Side-chain swaps in a minibinder against a DNA repair methyltransferase

The target is a bacterial methylated-DNA--protein-cysteine methyltransferase.

Target sequence: MNYYQYQTVLGLLTICEENDAVIAINVGHYSENKGEKRESELIRRTYKQFVEYLDGKRKVFDLPLSLKGTDFQKQVWQALRDIPYGETRSYKQIAVAIGNPKAVRAVGMANNRNPLLIVVPCHRVIGTDGKMVGYAAGMDKKEFLLRLEGSLL

Starting binder sequence: GPRVTPEIKDGKARLVISDPERYIADLVQQDGKFLLLFARRPPEPESGDNEPLLTAQYDGKKTTYSVYAKSPADKDIARQALEAFEEIVRRLQ

The predicted pose of the binder on its target:
Amino acid sequence: MNYYQYQTVLGLLTICEENDAVIAINVGHYSENKGEKRESELIRRTYKQFVEYLDGKRKVFDLPLSLKGTDFQKQVWQALRDIPYGETRSYKQIAVAIGNPKAVRAVGMANNRNPLLIVVPCHRVIGTDGKMVGYAAGMDKKEFLLRLEGSLL
Amino acid sequence: GPRVTPEIKDGKARLVISDPERYIADLVQQDGKFLLLFARRPPEPESGDNEPLLTAQYDGKKTTYSVYAKSPADKDIARQALEAFEEIVRRLQ
């Protein structure tokens, strides 16, 4: 398992990879117990795509991902990945999309546990009451990302 | 005190920050639209998370913005960043 870190306008970005797949992307707090600090080719490619996205030049990520979680979490995260750039969904819409329309709170919890910031686009899920449920990077960063994508006016 | 001023070179703009150890900006310029994130760096670089002070956007018709700065010093520098952003939009739109 390799990790590396980069300064970005969002803060300190940590990218982790294992077995030729990206397993974590986080901003802010991280543990240096995540294996070896090594800028692998996959980590460099991930960072390049992240910079292109933040510059408004990339709308879709092309990266090998390994999502670790429960079957329910993976269903939610896959439904998030299906939200196109520039669009948003409510938590209810995600619950319906995964075939579990009553699981709105559980969808919110799974959204909050997103291991791959931005690449799994949990920022594209919004509440009707304005509540910032589970966006780990904070409401101000979510607002920036939505403006970047043209989905917040 | 710290200063933020606009710089335009070859049709591309950026914010020039006199105290880049304390403040950071990202200005996205695309298709006549502009988006600014202006933030304060953490006092310890390894703490990792920048604190947004201002987001500003020009959508091709109007500027909208959100100010997150709370202290008088952060409000003053965020105001300068907004003024720099508006000057950039005025010159490049």

Every structure and binding outcome described here is predicted by computation, not measured.

Q: Binder Asp26, on strand 3, rests against target Val9 and lies near target Asp55. Does Asp26Gln make the predicted association less stable?

A: No, it becomes more stable, and the swap is kept. Gln26 still touches Val9 and hydrogen-bonds to Asp55. The neutral amide probably helps by removing repulsion between two negative charges.

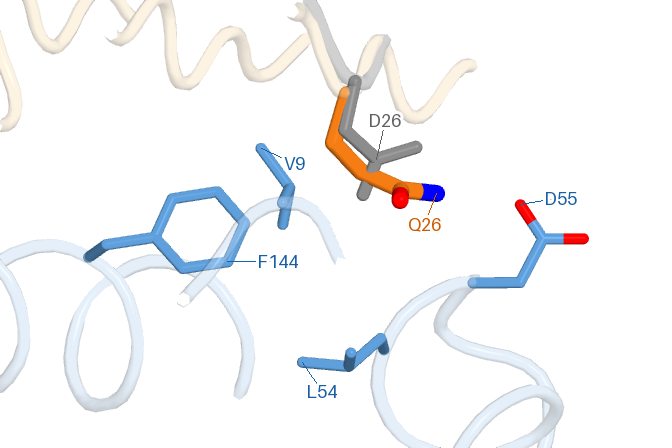
Asp26Gln, with the old side chain in gray, the new one in orange and target Val9, Leu54, Asp55 and Phe144 in blue. Throughout, dashed lines are the polar contacts of just the one model drawn; the description keeps to bonds found in a majority of the models.

Q: Binder Ile24, on strand 3, also leans on target Val9. Does Ile24His strengthen or weaken the modelled complex?

A: It weakens it greatly against the best design so far, so Ile24 stays. The variant cannot be placed reliably on the target, leaving no contacts to explain the loss.

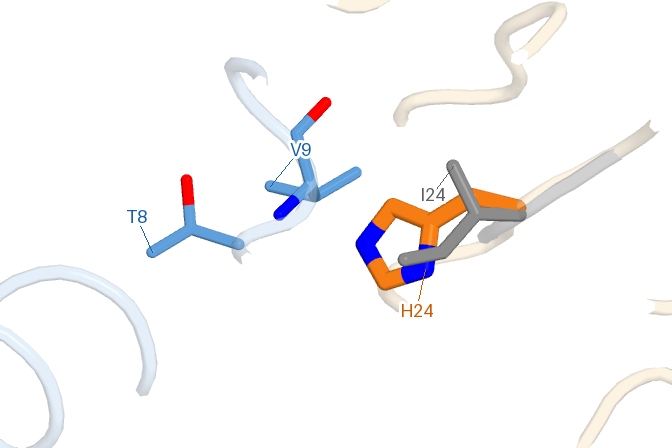
Ile24His, laid onto the earlier design's pose, with target Thr8 and Val9.

Q: Binder Leu36, on strand 4, only grazes target Phe144. Is predicted complex formation favoured or disfavoured by Leu36Phe?

A: Strongly disfavoured, and the swap is dropped. No dependable binding arrangement emerges. The larger ring may disturb the binder's own packing, though that is conjecture.

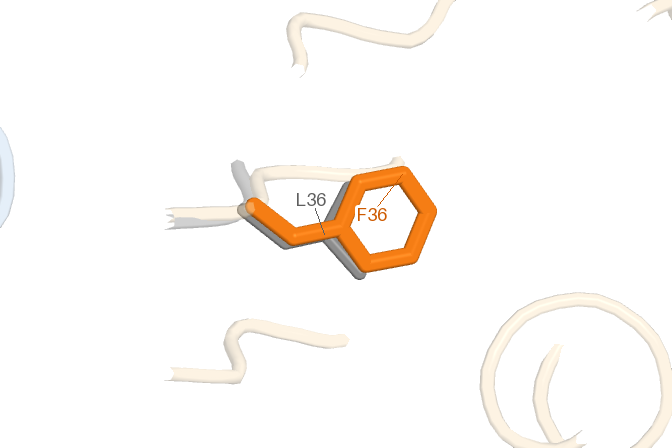
Leu36Phe, with no target residue near enough to draw.

Q: Binder Gln30, on strand 3, brushes target Gly56, and binder Arg41, in a loop, brushes target Gln7. What is the predicted binding consequence of Gln30Arg with Arg41Ile?

A: Improvement, and a large one, so both swaps are kept. Arg30 hydrogen-bonds to target Tyr85 and the backbones of target Gly56 and Leu148, while Ile41 settles against Gln7. Either change could contribute, and this design cannot separate them.

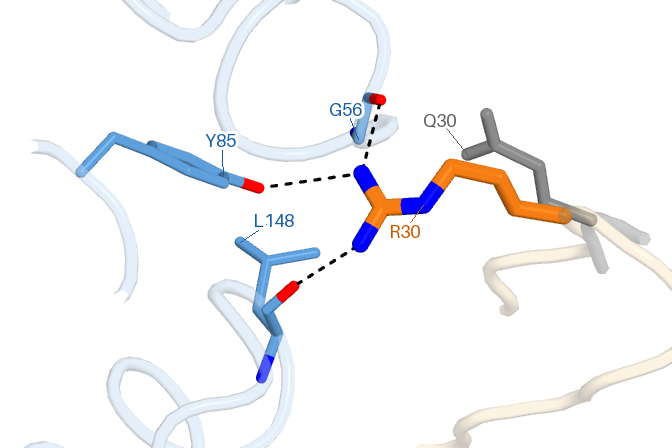
Gln30Arg with target Gly56, Tyr85 and Leu148.

Q: Binder Glu46, in a loop, lies against target Leu12 and Tyr30. Would Glu46Trp be expected to mature affinity?

A: No, it erodes predicted affinity, and Glu46 stays. Trp46 touches Leu12 but loses Tyr30, suggesting that the bulky ring fits this spot less well.

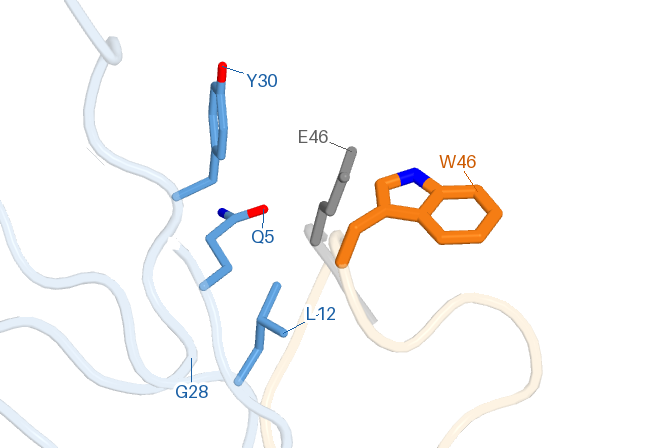
Glu46Trp with target Gln5, Leu12, Gly28 and Tyr30.

Q: Binder Thr55, on strand 5, makes no lasting contact with the target. How does Thr55Leu affect the computed favourability of binding?

A: It goes up, and the swap is kept. Leu55 reaches Glu143 and Phe144 on a target helix. The added nonpolar packing apparently outweighs losing binder Asn50's backbone hydrogen bond to target Lys141 and binder Gln57's packing against target Arg147.

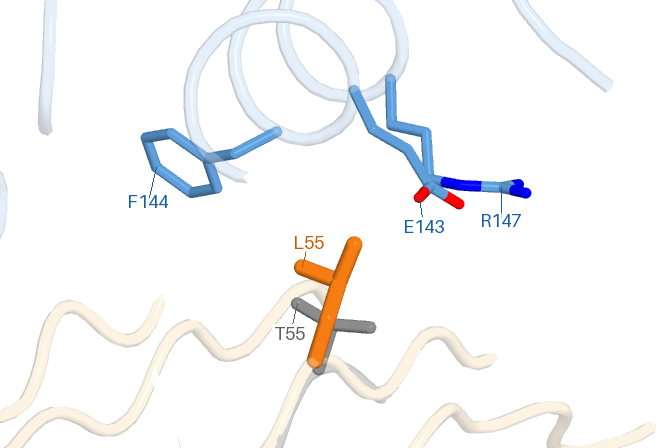
Thr55Leu with target Glu143, Phe144 and Arg147.

Q: Binder Ile24 now contacts target Gln7, Thr8 and Val9, while its neighbour Ala25 just reaches Val9. Does Ile24Asn with Ala25Phe make the predicted association less stable?

A: No, stability is about the same, and neither swap is adopted. Asn24 touches Val9 and hydrogen-bonds to Thr8's backbone, while Phe25 hardly engages the target. Contacts gained and lost in the binder's loop may cancel out.

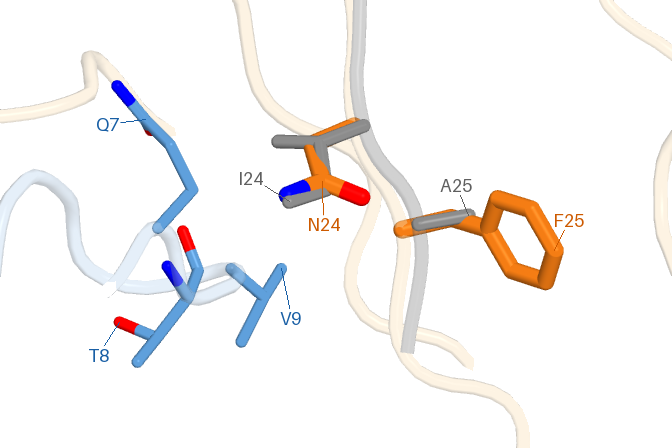
Ile24Asn and Ala25Phe with target Gln7, Thr8 and Val9.

Q: Binder Tyr68, in a loop, skims target Asp140 and Glu143. Does Tyr68Phe strengthen or weaken the modelled complex?

A: It does neither, and is set aside. Phe68 rests against Asp140, and the tyrosine hydroxyl appears dispensable.

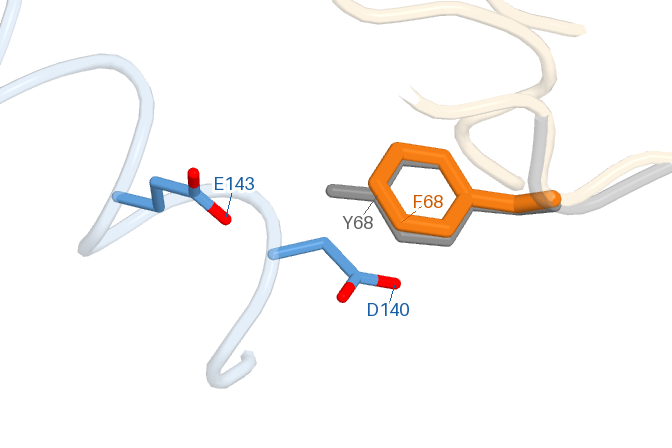
Tyr68Phe with target Asp140 and Glu143.

Q: Binder Ser47, in a loop, lightly touches target His29. Is predicted complex formation favoured or disfavoured by Ser47Asn?

A: Neither; formation is essentially unaffected, so Ser47 stays. Asn47 makes the same glancing contact, probably too peripheral to matter.

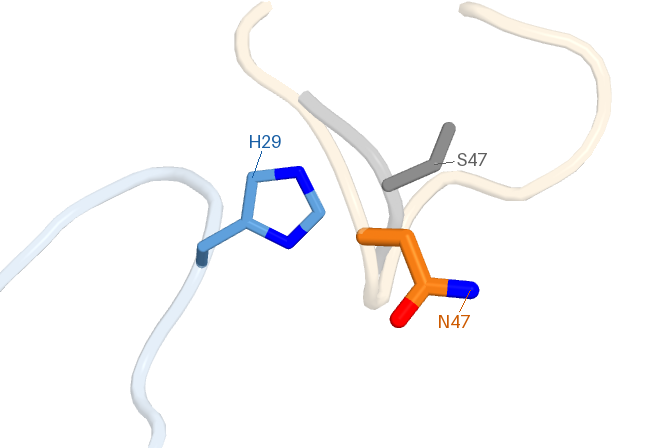
Ser47Asn with target His29.

Q: Binder Ile24 still sits against target Gln7, Thr8 and Val9. What is the predicted binding consequence of Ile24Tyr?

A: None, so Ile24 remains. Tyr24 covers the same target residues. Since this large ring fits, size alone is unlikely to explain the histidine result.

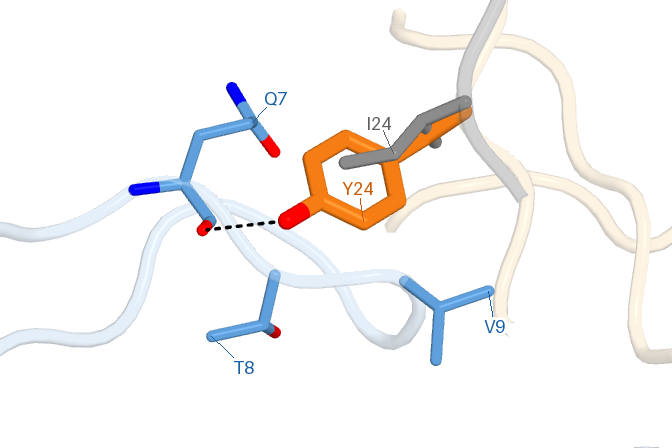
Ile24Tyr with target Gln7, Thr8 and Val9.

Q: Binder Gln57, on strand 5, hydrogen-bonds to target Arg147. Would Gln57Leu be expected to mature affinity?

A: No, predicted affinity stays flat, and Gln57 is retained. Leu57 lies against Arg147 instead, so packing seems a roughly even trade for the hydrogen bond.

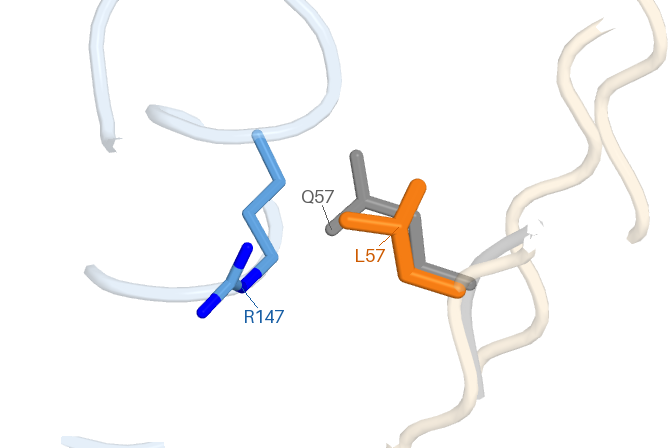
Gln57Leu with target Arg147.

Q: Binder Ser66, on strand 6, has no consistent target partner, and binder Tyr68 skims target Asp140 and Glu143. How does Ser66Arg with Tyr68Leu affect the computed favourability of binding?

A: It goes up, and both swaps join the best design so far. Arg66 forms salt bridges with Asp140 and Glu143, and Leu68 presses against Asp140. A positive charge plausibly suits this acidic patch, but neither swap is tested alone.

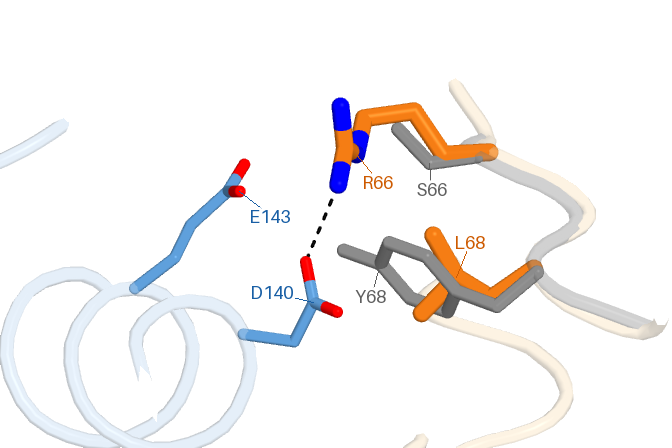
Ser66Arg and Tyr68Leu with target Asp140 and Glu143.

Q: Binder Ala25 grazes target Val9, while binder Leu35, on strand 4, nestles among target Phe144, Arg147 and Leu148. Does Ala25Leu with Leu35Met make the predicted association less stable?

A: Yes, it becomes less stable, and both swaps are dropped. The new side chains keep the same partners, but binder Asn50 and Pro52 lose contact with target Lys141. Flexible methionine may fit the helix less snugly, though Leu25 could also be responsible.

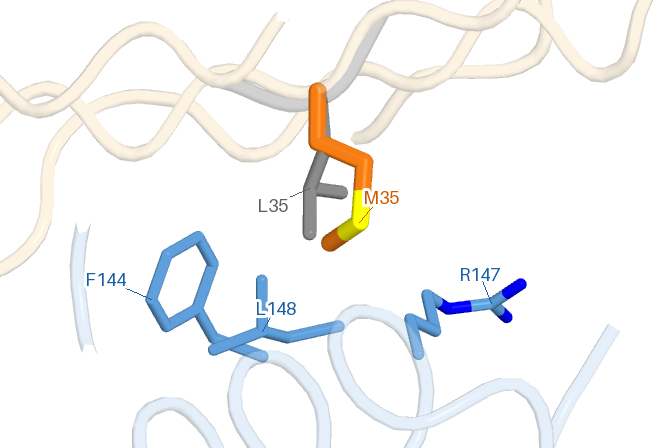
Leu35Met with target Phe144, Arg147 and Leu148.

Q: Binder Leu37, on strand 4, bridges target Val9 and Phe144. The binder's loop residue Asn50 hydrogen-bonds to target Gln7, Lys141 and the Thr8 and Val9 backbones, and touches target Leu10 and Gly11. Does Leu37Ile with Asn50Trp strengthen or weaken the modelled complex?

A: It weakens it, so neither is kept. Ile37 retains both partners. Trp50 lies across target Gln7, Thr8, Gly11 and Leu12, but its only hydrogen bond runs from its backbone to Lys141. Binder Asp49 also loses its salt bridge to Lys141. The missing polar contacts are a likely cause, although Ile37's different branching may contribute.

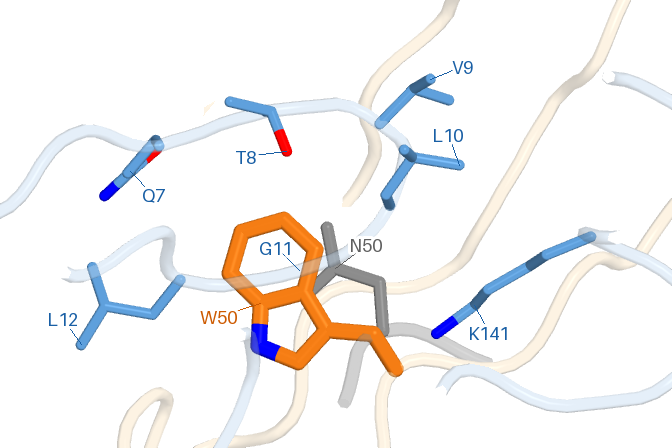
Asn50Trp with target Gln7 through Leu12 and Lys141.

Q: Binder Arg30 hydrogen-bonds to target Gly56, Tyr85 and Leu148, and binder Leu37 touches target Val9 and Phe144. Is predicted complex formation favoured or disfavoured by Arg30Ala with Leu37Val?

A: Strongly disfavoured, and both are discarded. Ala30 has no stable hold on the target. Val37 keeps its partners but may fill the space between them less fully. The loss cannot be assigned to either swap alone.

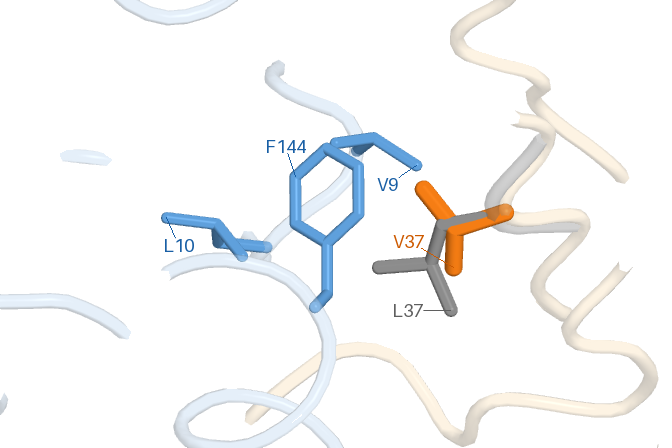
Leu37Val with target Val9, Leu10 and Phe144.

Q: In a binder loop, Pro45 brushes target Leu12 and Asp49 forms a salt bridge with target Lys141. What is the predicted binding consequence of Pro45Arg with Asp49Glu?

A: None, and neither is adopted. Arg45 finds no regular partner, while Glu49 keeps the salt bridge and touches target Val27. Either acid seems able to serve Lys141.

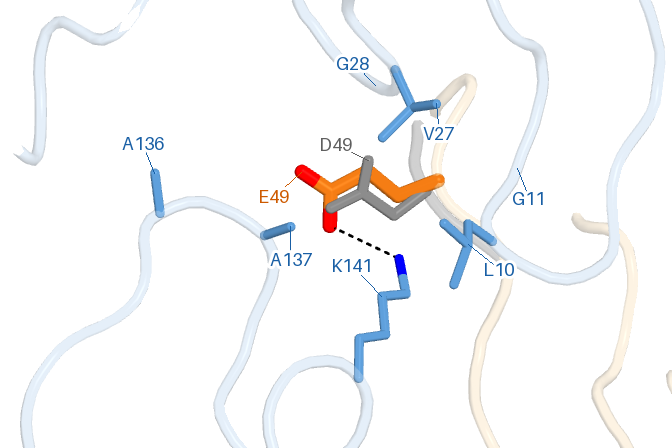
Asp49Glu with nearby target residues, including Val27 and Lys141.

Q: Binder Arg30 still bonds to target Tyr85 and the Gly56 and Leu148 backbones. Would Arg30Asn be expected to mature affinity?

A: No, predicted affinity stays flat, and Arg30 remains. Asn30 merely grazes Gly56, so arginine's hydrogen bonds appear dispensable. This hints that Arg41Ile and Leu37Val matter in their respective pairs, without proving it.

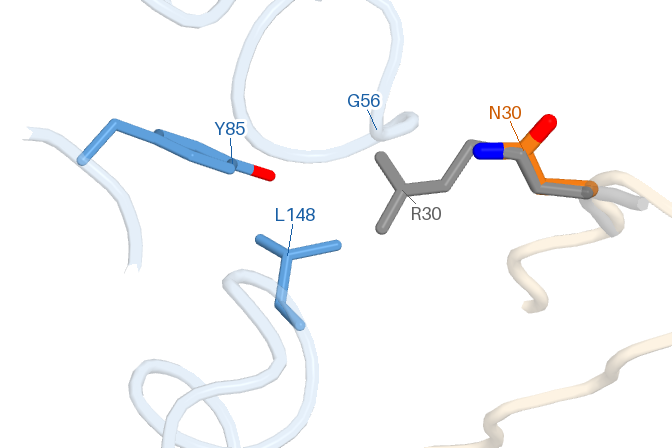
Arg30Asn with target Gly56, Tyr85 and Leu148.

The best design overall carries Asp26Gln, Gln30Arg, Arg41Ile, Thr55Leu, Ser66Arg and Tyr68Leu. It is predicted to bind far better than the start, with a confidently modelled interface.

Final binder sequence: GPRVTPEIKDGKARLVISDPERYIAQLVQRDGKFLLLFARIPPEPESGDNEPLLLAQYDGKKTTYRVLAKSPADKDIARQALEAFEEIVRRLQ

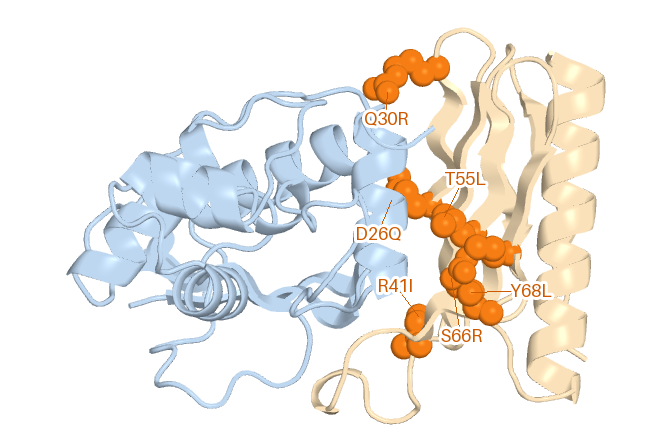
The whole final complex, with the target in pale blue, the binder in pale orange and side chains that differ from the start as orange spheres.

The predictions favour a binder sheet that lays nonpolar side chains over target Val9 and the helix bearing Phe144 and Leu148. Leucines at binder positions 35, 37 and 55 supply this packing, flanked by Ile24 and Val28, while binder Ile41 meets target Gln7. Around them, the models prefer a neutral amide at binder position 26 near target Asp55, and Arg66 with Leu68 beside target Asp140 and Glu143. They also support keeping an acid at binder position 49 for target Lys141, and binder Asn50 for hydrogen bonds to the target backbone. Binder position 30 accepts arginine or asparagine, and position 57 glutamine or leucine.

In the binder, the predictions argue against aspartate at 26, histidine at 24, phenylalanine at 36 and tryptophan at 46. They also urge caution in replacing Leu35, Leu37 or Asn50, although that evidence comes only from paired swaps.